The starting design was an antibody Fv directed at a DUF3168 domain-containing protein from Ligilactobacillus. Every structure and outcome here was computed, and no binding was measured.

Target: MTPDQLIYDYLFELSLDAGYTTYDHLPLESENAPYPFVVIGAVQTIPTTTKNAVYGQITVNIDVWGNAESRFEVSKIMNDIFVQAMQPVRIQGYSIRLRIDRSDNQIIQDMSVPNTILNHGMLTLIFNIN

Starting design: VH: QVQLQESGPGLVKPSETLSLTCTVSGFSGSIYSYHWVRQAPGKGLEWLGVIDLTESTDYNTPFTSRLTISVDTSKNQFSLKLSSVTAADTAVYYCARSNITYLAHWGQGTLVTVSS VL: EIVLTQSPDFQSVTPKEKVTITCRASQSIINNLHWYQQKPDQSPKLLIKHATTLHSGIPSRFSGSGSGTDFTLTINSLEAEDAATYYCQQNNDQPVTFGQGTKLEIK

Folding the sequences together gives this model.
């Protein structure tokens, strides 16, 4: 299995295991997804040129959505995922470590749905793969 | 829910090889690892080692010369061999599965006694 | 190797009391600390994962706290069925290690 798929599987399982409703896509409005929920987004690989052919950098975008009353809950979910992602892990012979200095988080209010205020947490996690 | 069950001889003579098998209800998922943990009578838990489905292993330091962990995906099994056993190796042996962080699924354990 | 030291080794407790068990790591393990309960002749049972997260199906009287090197398992309003040995475990660095255990008995 590729390192990017392994990190995706790990983060998805991590979110489910923490008890969060988790999707691999932004659910349609018609799906009536319960707030709050987590979206584990596309994995982007940034290869490095090294003599060690196993080096790579993988970016994963995670979105946390909450209703107007749940800004604290959105913040808590983002922090839980971030803190657990800080654990060094070894999966299928890969050594995977979070780039804390390159990872980022942000919460904004989303008003794209008429008469509705949503809290949107955006978490970008960057991993070095060895 | 995954189920794990240890099997093997309950009595092993000193200097021989202790051999155990853990039967798993299914090997699935990319992030799972499979562990052996033992507990001597009246004592605490002692981690022996781990294997994943790529056959990557890691062993606890005191056991690196005596311990082999292997996996057979066609039989849904992973195994432990501990050579040159002594009475100090008498313990309940557990197999367990982790999601790389914690051990949520355990077998029931099997007592292995090392005695002449 | 990361050493986990639990305290106390043994505690005799009265039902309905609050019980606190500590686990100290020899170096920071962030939140990679998990708690298990083991009753006589049974396999260990996961209680708390990642220091603070209650595992599915575990009663809410159990809670965990701490990060870094100092961790605590708390049982609010102890019940008779909670008489067991409790272990902390880390998997931040291999080898995986367990604390030495804390045995709780009912008075």
């Amino acid at each position: 299995m590729t390192p990017d798929q392994l990190i995706y599987d790990y983060l998805f399982e991590l979110s489910l295991d923490a008890g969060y409703t988790t999707y691999d896509h932004l659910p349609l409005e018609s799906e009536n997804a319960p707030y709050p929920f987590v979206v584990i987004g596309a994995v982007q690989t940034i290869p490095t040129t090294t003599k060690n052919a196993v080096y790579g950098q993988i970016t994963v975008n995670i979105d946390v959505w909450g209703n107007a009353e749940s800004r604290f809950e959105v913040s808590k979910i983002m922090n839980d995922i971030f803190v657990q992602a800080m654990q060094p892990v070894r999966i299928q012979g890969y050594s995977i470590r979070l780039r804390i200095d390159r990872s980022d988080n942000q919460i904004i209010q989303d008003m794209s749905v008429p008469n509705t205020i949503l809290n949107h947490g955006m978490l970008t996690l960057i991993f070095n793969i060895n | 829910q995954v189920q794990l069950q240890e099997s093997g001889p309950g009595l092993v003579k000193p200097s021989e090889t202790l051999s155990l098998t853990c039967t798993v209800s299914g090997f699935s998922g990319s992030i799972y690892s499979y562990h052996w943990v033992r507990q001597a009578p009246g004592k605490g838990l002692e981690w022996l080692g781990v294997i994943d489905l790529t056959e990557s292993t890691d062993y606890n330091t005191p056991f690196t010369s005596r311990l082999t962990i292997s996996v057979d995906t066609s039989k849904n099994q992973f195994s432990l061999k501990l050579s040159s056993v002594t009475a100090a190796d008498t313990a309940v042996y557990y197999c367990a599965r982790s999601n790389i962080t914690y051990l949520a699924h355990w077998g029931q354990g099997t007592l292995v006694t090392v005695s002449s | 190797e990361i050493v986990l030291t639990q305290s106390p080794d043994f505690q005799s407790v009265t039902p309905k009391e609050k019980v606190t068990i500590t686990c100290r790591a020899s170096q920071s393990i962030i939140n990679n600390l998990h708690w298990y309960q083991q009753k006589p002749d049974q396999s260990p049972k996961l209680l708390i994962k990642h220091a603070t997260t209650l595992h599915s199906g575990i009663p809410s009287r159990f809670s965990g706290s701490g990060s870094g090197t100092d961790f605590t398992l708390t049982i609010n309003s102890l019940e008779a069925e909670d008489a067991a040995t409790y272990y902390c475990q880390q998997n931040n660095d291999q080898p995986v290690t367990f604390g030495q255990g804390t045995k709780l008995e009912i008075k």

Binder residues carry H: or L: for the heavy or light chain, and unprefixed residues are the target's. Numbering runs sequentially along each chain and follows no antibody scheme.

In the heavy chain, H:Ser30 and H:Ile31 of CDR-H1 sat against the target helix bearing Asp9, Tyr10 and Glu13. From CDR-H3, H:Ile100 bridged Tyr10 and the strand residues Val89 and Ile91, while H:Tyr102 hydrogen-bonded to Asp17. H:Asp52 and H:Thr54 of CDR-H2 met the loop at Gln92. In the light chain, L:Lys49 formed a salt bridge with Asp17, and L:Asn31, L:His50 and L:Asn92 touched Val83, Gln84 and Pro88, respectively.

## Variant 1

When H:Ile100Leu was modeled, the complex was destabilized, so the starting design was retained. Isoleucine had rested against Tyr10, Val89 and Ile91. Leucine is similarly hydrophobic but branches farther from the backbone; this variant could not be placed reliably on the target, so its contacts offered no explanation.

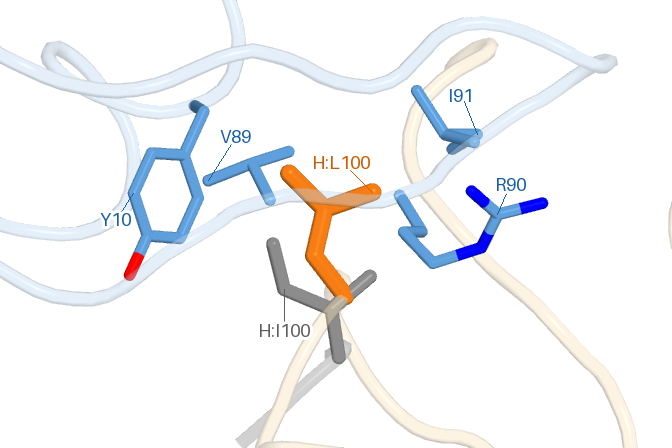
H:Ile100Leu is shown with the old side chain in gray, the new one in orange, and target Tyr10, Val89, Arg90 and Ile91 in blue. In every panel, a dashed line is a polar contact in that particular model; a bond that most other predictions lack is treated as absent in the text.

## Variant 2

Compared with the starting design, the binder carrying L:Asn92Tyr showed a large gain in predicted affinity, and the swap was kept. Both side chains at this CDR-L3 position lay against Pro88 in a target loop. Aromatic rings stack well on proline, which probably made tyrosine a better partner than the small, polar asparagine.

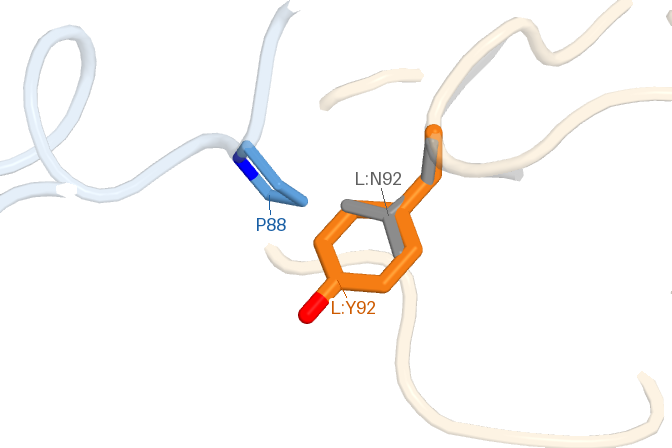
L:Asn92Tyr is shown beside target Pro88.

## Variant 3

The expectation from modeling was that H:Ser30Arg weakened binding relative to the best design so far, and it was dropped. Arginine preserved the Met1 contact and the backbone hydrogen bond to Gln92, and replaced serine's hydrogen bond to Asp9 with a salt bridge. The charge pair may not have repaid the cost of ordering a long, flexible side chain.

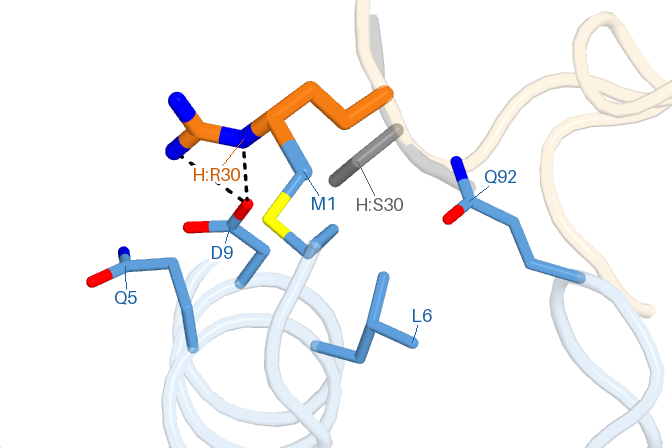
H:Ser30Arg is shown among target Met1, Gln5, Leu6, Asp9 and Gln92.

## Variant 4

Modeling H:Ser30Arg + H:Thr101Asn gave a less stable complex than the best design so far, and neither swap was kept. This time arginine lost serine's bond to Asp9 without forming a salt bridge. H:Asn101 hydrogen-bonded to Gln87, which threonine had only grazed. Arginine had already hurt alone, so the asparagine's effect remained uncertain.

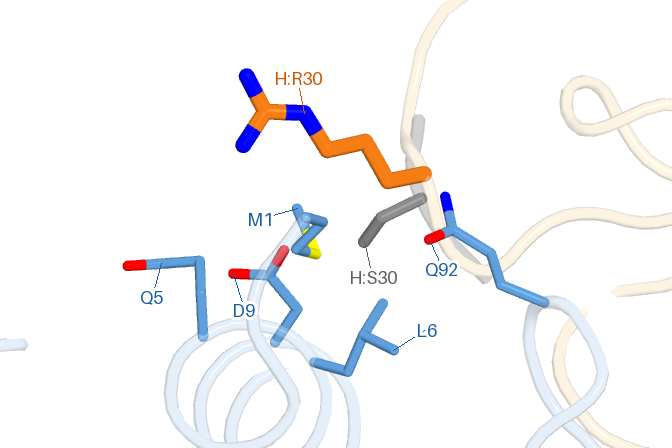
H:Ser30Arg is shown with target Met1, Gln5, Leu6, Asp9 and Gln92.

## Variant 5

Against the best design so far, the binder carrying H:Ser56Asn showed essentially no change in predicted affinity, so serine stayed. This CDR-H2 serine had brushed Gly93, whereas asparagine hydrogen-bonded to the Gln92 backbone. Such a bond may simply replace one made with water.

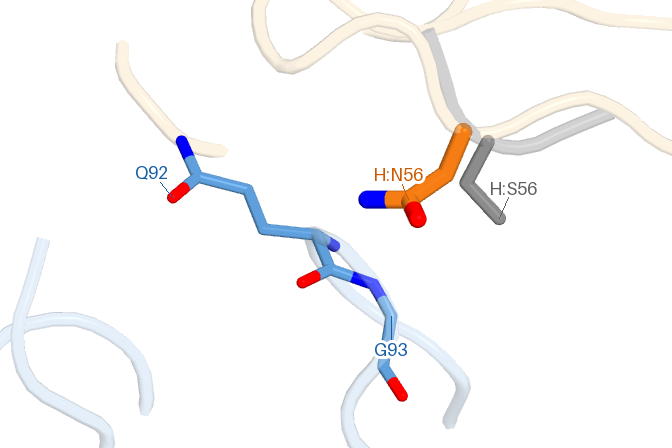
H:Ser56Asn is shown near target Gln92 and Gly93.

## Variant 6

H:Ser98Gln + L:Asn31Ile was expected to strengthen binding, and both swaps entered the best design so far. In CDR-L1, asparagine had skimmed Val83 and Gln84, while isoleucine settled against both and reached Gln87. Neither residue at H:98, in CDR-H3, touched the target consistently. Elsewhere, H:Tyr32 gained packing and a hydrogen bond with Glu13, and L:His50 bonded to Gln87.

Better nonpolar coverage of the helix around Val83 is a plausible explanation. However, glutamine could have helped indirectly by shaping CDR-H3, and neither swap was tried alone.

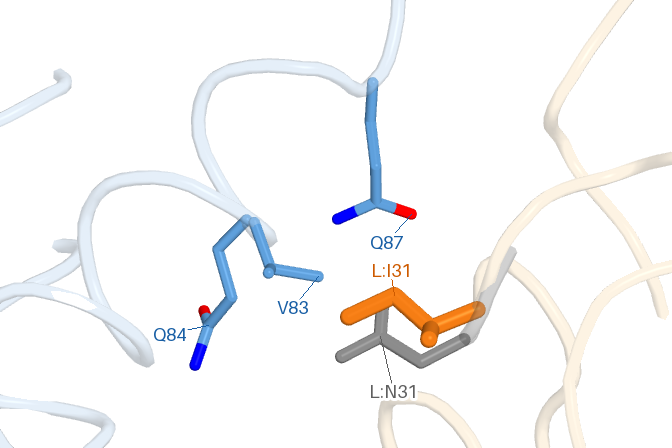
L:Asn31Ile is shown with target Val83, Gln84 and Gln87.

## Variant 7

When H:Asp58Glu + L:His50Asn was modeled, the complex was about as stable as the best design so far, and the pair was set aside. Glutamate maintained aspartate's salt bridge from CDR-H2 to Arg90. In CDR-L2, asparagine gave up histidine's packing against Gln84 but kept the hydrogen bonds to Gln84 and Gln87. Preserving the polar interactions was apparently enough.

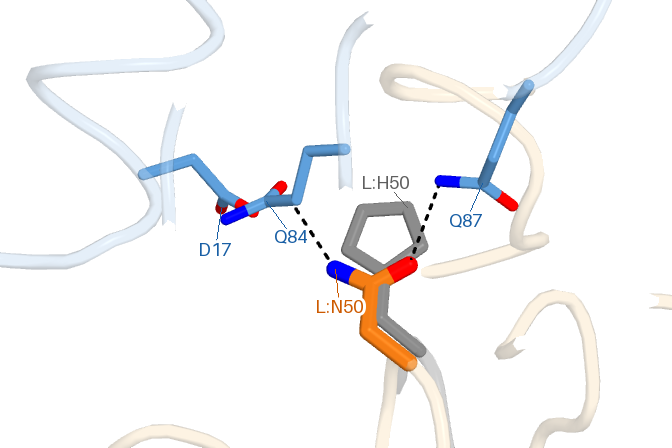
L:His50Asn is shown with target Asp17, Gln84 and Gln87.

## Variant 8

The binder carrying L:Tyr92Phe roughly matched the best design so far in predicted affinity, and tyrosine stayed. Phenylalanine lay against Pro88 as tyrosine had, suggesting that the ring mattered and the hydroxyl added little.

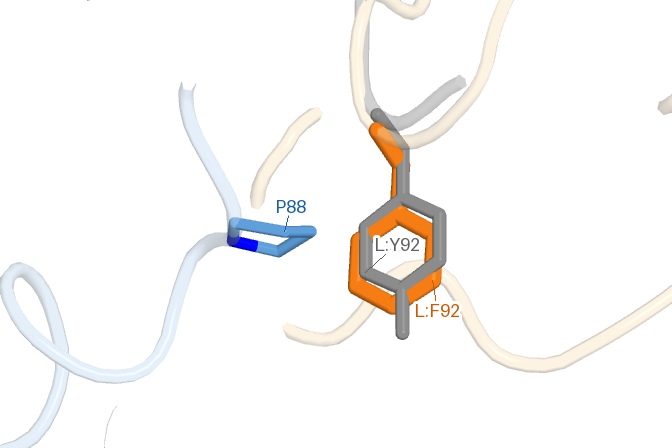
L:Tyr92Phe is shown beside target Pro88.

## Variant 9

The prediction was that H:Asp52Leu + H:Tyr102Val greatly weakened binding, leaving the best design so far in place. Aspartate had hydrogen-bonded to the Gln92 backbone, and tyrosine had both bonded to and leaned on Asp17. Neither aliphatic side chain can supply those bonds. That is a likely cause, but no dependable bound arrangement emerged, and the blame could not be divided.

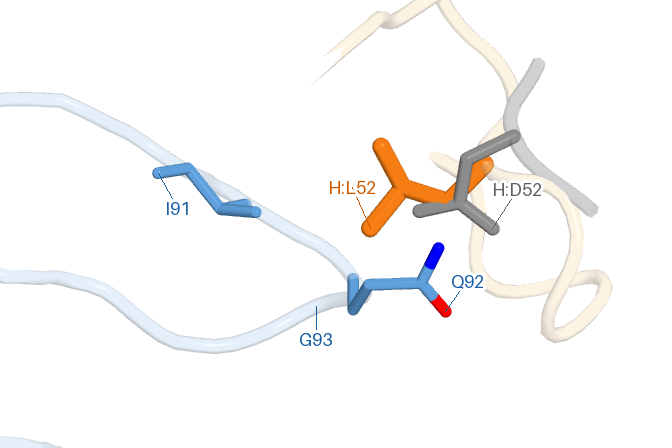
H:Asp52Leu is shown near target Ile91, Gln92 and Gly93.

## Variant 10

With H:Thr54Asn + H:Tyr102Lys modeled into the best design so far, stability was essentially unaffected, and neither swap was adopted. Asparagine retained threonine's contact with Gln92 and added hydrogen bonds to its backbone and side chain. Lysine replaced tyrosine's hydrogen bond and packing at Asp17 with a salt bridge.

Nearby, H:Asn99 engaged Glu13 as H:Tyr32 lost its packing there, and L:Lys49 bonded to the Asp17 backbone. The gains and losses may have canceled.

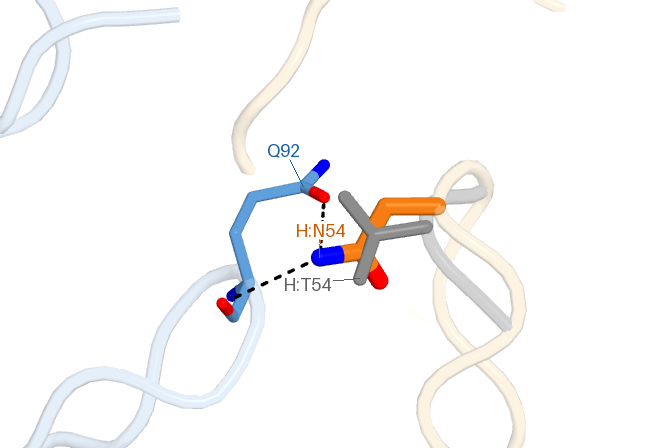
H:Thr54Asn is shown beside target Gln92.

## Variant 11

Compared with the best design so far, the binder carrying H:Ser56Leu + L:Tyr92Leu lost predicted affinity and was discarded. H:Leu56 rested on Gln92, where serine had only skirted Arg90 and Gly93. L:Leu92 still met Pro88, and L:Ile30 shifted from Met86 to that proline. The H:Asp52 bond to the Gln92 backbone and the H:Asp58 salt bridge to Arg90 both disappeared. Either the missing ring or the disturbed CDR-H2 contacts could account for the loss.

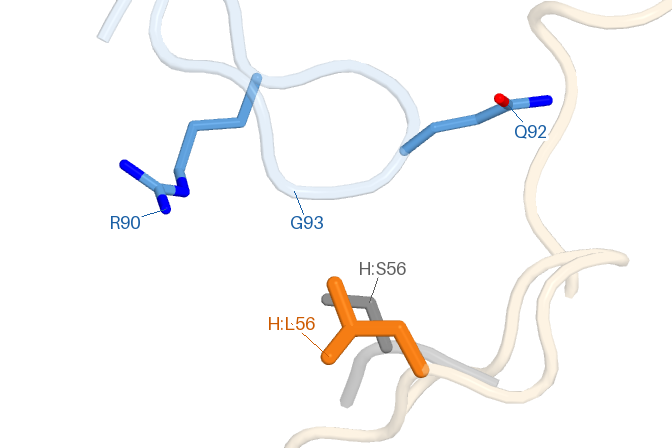
H:Ser56Leu is shown with target Arg90, Gln92 and Gly93.

## Variant 12

H:Ser56Trp was expected to leave binding about level with the best design so far, and it was not kept. Tryptophan covered Arg90 and Gly93, which serine had hardly reached, but the H:Asp58 salt bridge to Arg90 was lost. The added packing seemed only to offset the lost charge pair.

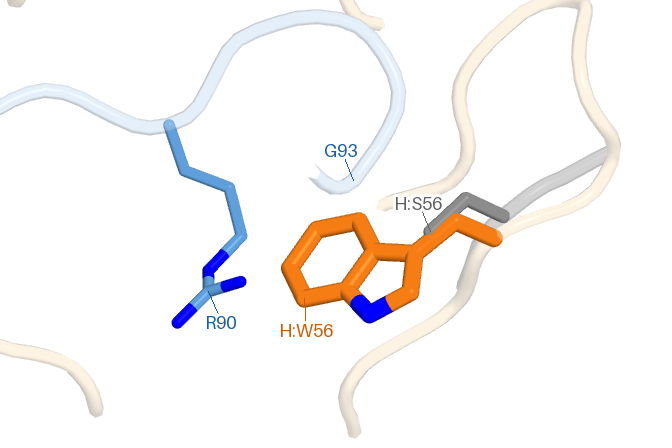
H:Ser56Trp is shown with target Arg90 and Gly93.

## Variant 13

When H:Ile100Phe + L:Tyr92Phe was modeled, the complex was strongly destabilized relative to the best design so far, and the pair was rejected. H:Phe100 touched Tyr10, Glu13, Leu14 and Asp17, as isoleucine did in this background, and L:Phe92 remained on Pro88. Packing was lost between H:Tyr32 and Glu13, H:Tyr102 and Asp17, and L:Ile30 and Met86.

Because L:Tyr92Phe alone had been neutral, H:Phe100 was the likelier cause. Its bulky ring may have held neighboring residues away from the target.

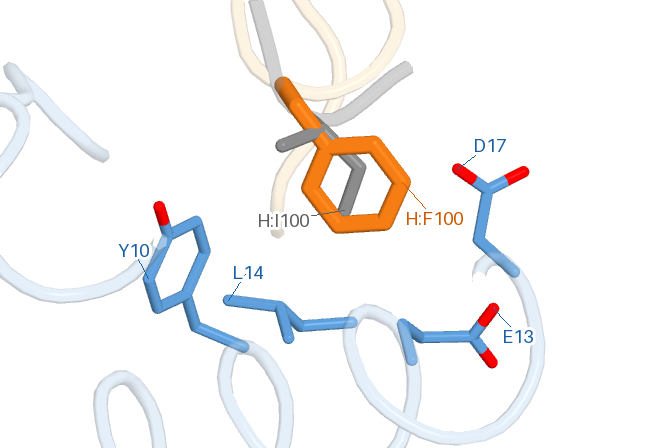
H:Ile100Phe is shown with target Tyr10, Glu13, Leu14 and Asp17.

## Variant 14

The binder carrying L:His50Leu had lower predicted affinity than the best design so far, so histidine stayed. Leucine kept the packing against Gln84 but lost the hydrogen bonds to Gln84 and Gln87. Asparagine had done the reverse in the neutral variant 7, suggesting that hydrogen bonding mattered more than packing here.

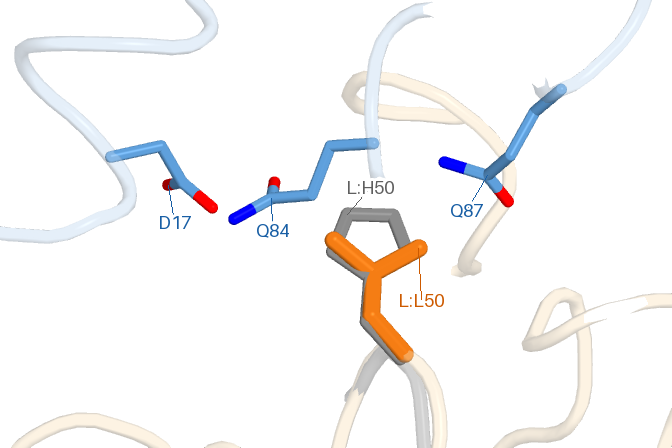
L:His50Leu is shown with target Asp17, Gln84 and Gln87.

## Variant 15

L:Lys49His + L:Tyr92Met was predicted to weaken binding sharply, and the best design so far stood. At framework position L:49, the shorter, mostly uncharged histidine lost the salt bridge to Asp17 and made only glancing contact with it and Gln84. Methionine had no lasting hold on Pro88.

The heavy chain also lost the links from H:Asp52 to Gln92, H:Asp58 to Arg90, and H:Ile100 to Glu13. The whole interface seemed to loosen, though neither swap was isolated.

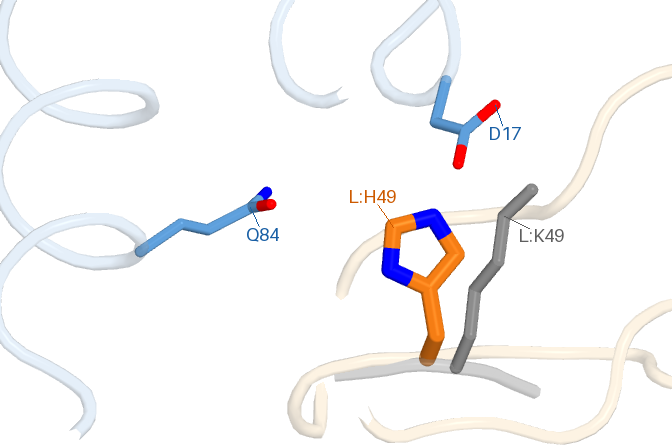
L:Lys49His is shown near target Asp17 and Gln84.

## Variant 16

When H:Ile100Leu was modeled in the best design so far, the complex was stabilized, and the swap was kept. Leucine and isoleucine both met Tyr10, Glu13, Leu14 and Asp17, so the contacts alone did not explain the gain.

The same swap had hurt in variant 1, when isoleucine faced Tyr10, Val89 and Ile91. The position had since come to lie along the helix, where leucine's shape may have fitted better.

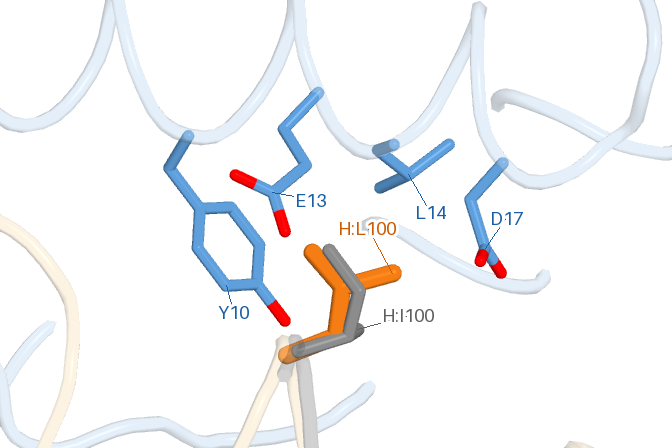
H:Ile100Leu is shown with target Tyr10, Glu13, Leu14 and Asp17.

## The final design

The best design overall was variant 16, which combined H:Ser98Gln + H:Ile100Leu + L:Asn31Ile + L:Asn92Tyr. It was predicted to bind far better than the start, with a confidently modeled interface.

Final design: VH: QVQLQESGPGLVKPSETLSLTCTVSGFSGSIYSYHWVRQAPGKGLEWLGVIDLTESTDYNTPFTSRLTISVDTSKNQFSLKLSSVTAADTAVYYCARQNLTYLAHWGQGTLVTVSS VL: EIVLTQSPDFQSVTPKEKVTITCRASQSIIINLHWYQQKPDQSPKLLIKHATTLHSGIPSRFSGSGSGTDFTLTINSLEAEDAATYYCQQNYDQPVTFGQGTKLEIK

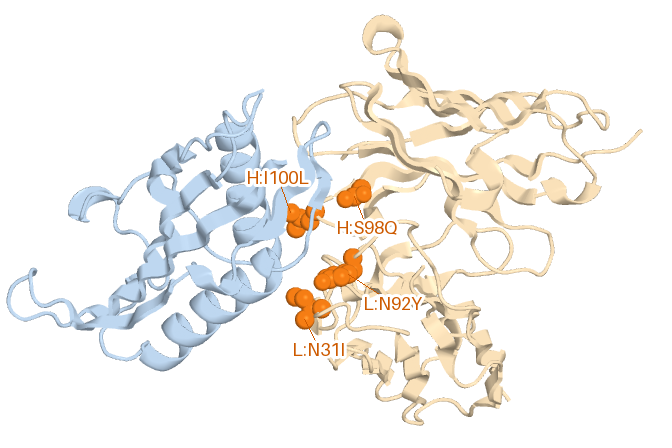
The final complex is shown with the target in pale blue, the binder in pale orange, and side chains that differ from the start as orange spheres.

## What this target wants

Along the helix from Asp9 to Asp17, the predictions favored a medium-sized aliphatic residue at H:100, with the choice of leucine or isoleucine depending on its surroundings. H:Ser30, H:Ile31 and H:Tyr32 flanked it. Asp17 was best served by positively charged L:Lys49 and a hydrogen-bond donor at H:102, where lysine was tolerated within a pair of swaps.

From Val83 to Pro88, they favored an aromatic ring at L:92, the clearest single gain, and a hydrogen-bonding side chain at L:50. Hydrophobic L:Ile31 was favored together with H:Gln98. From Arg90 to Gly93, the best design used the polar contacts of H:Asp52, H:Ser56 and H:Asp58, and enlarging H:56 brought no benefit.

The predictions argued against arginine at H:30, leucine at L:50 and, probably, phenylalanine at H:100. They also disfavored making H:52 and H:102 both aliphatic, and the combinations that removed the L:92 ring, especially the one that also removed L:Lys49.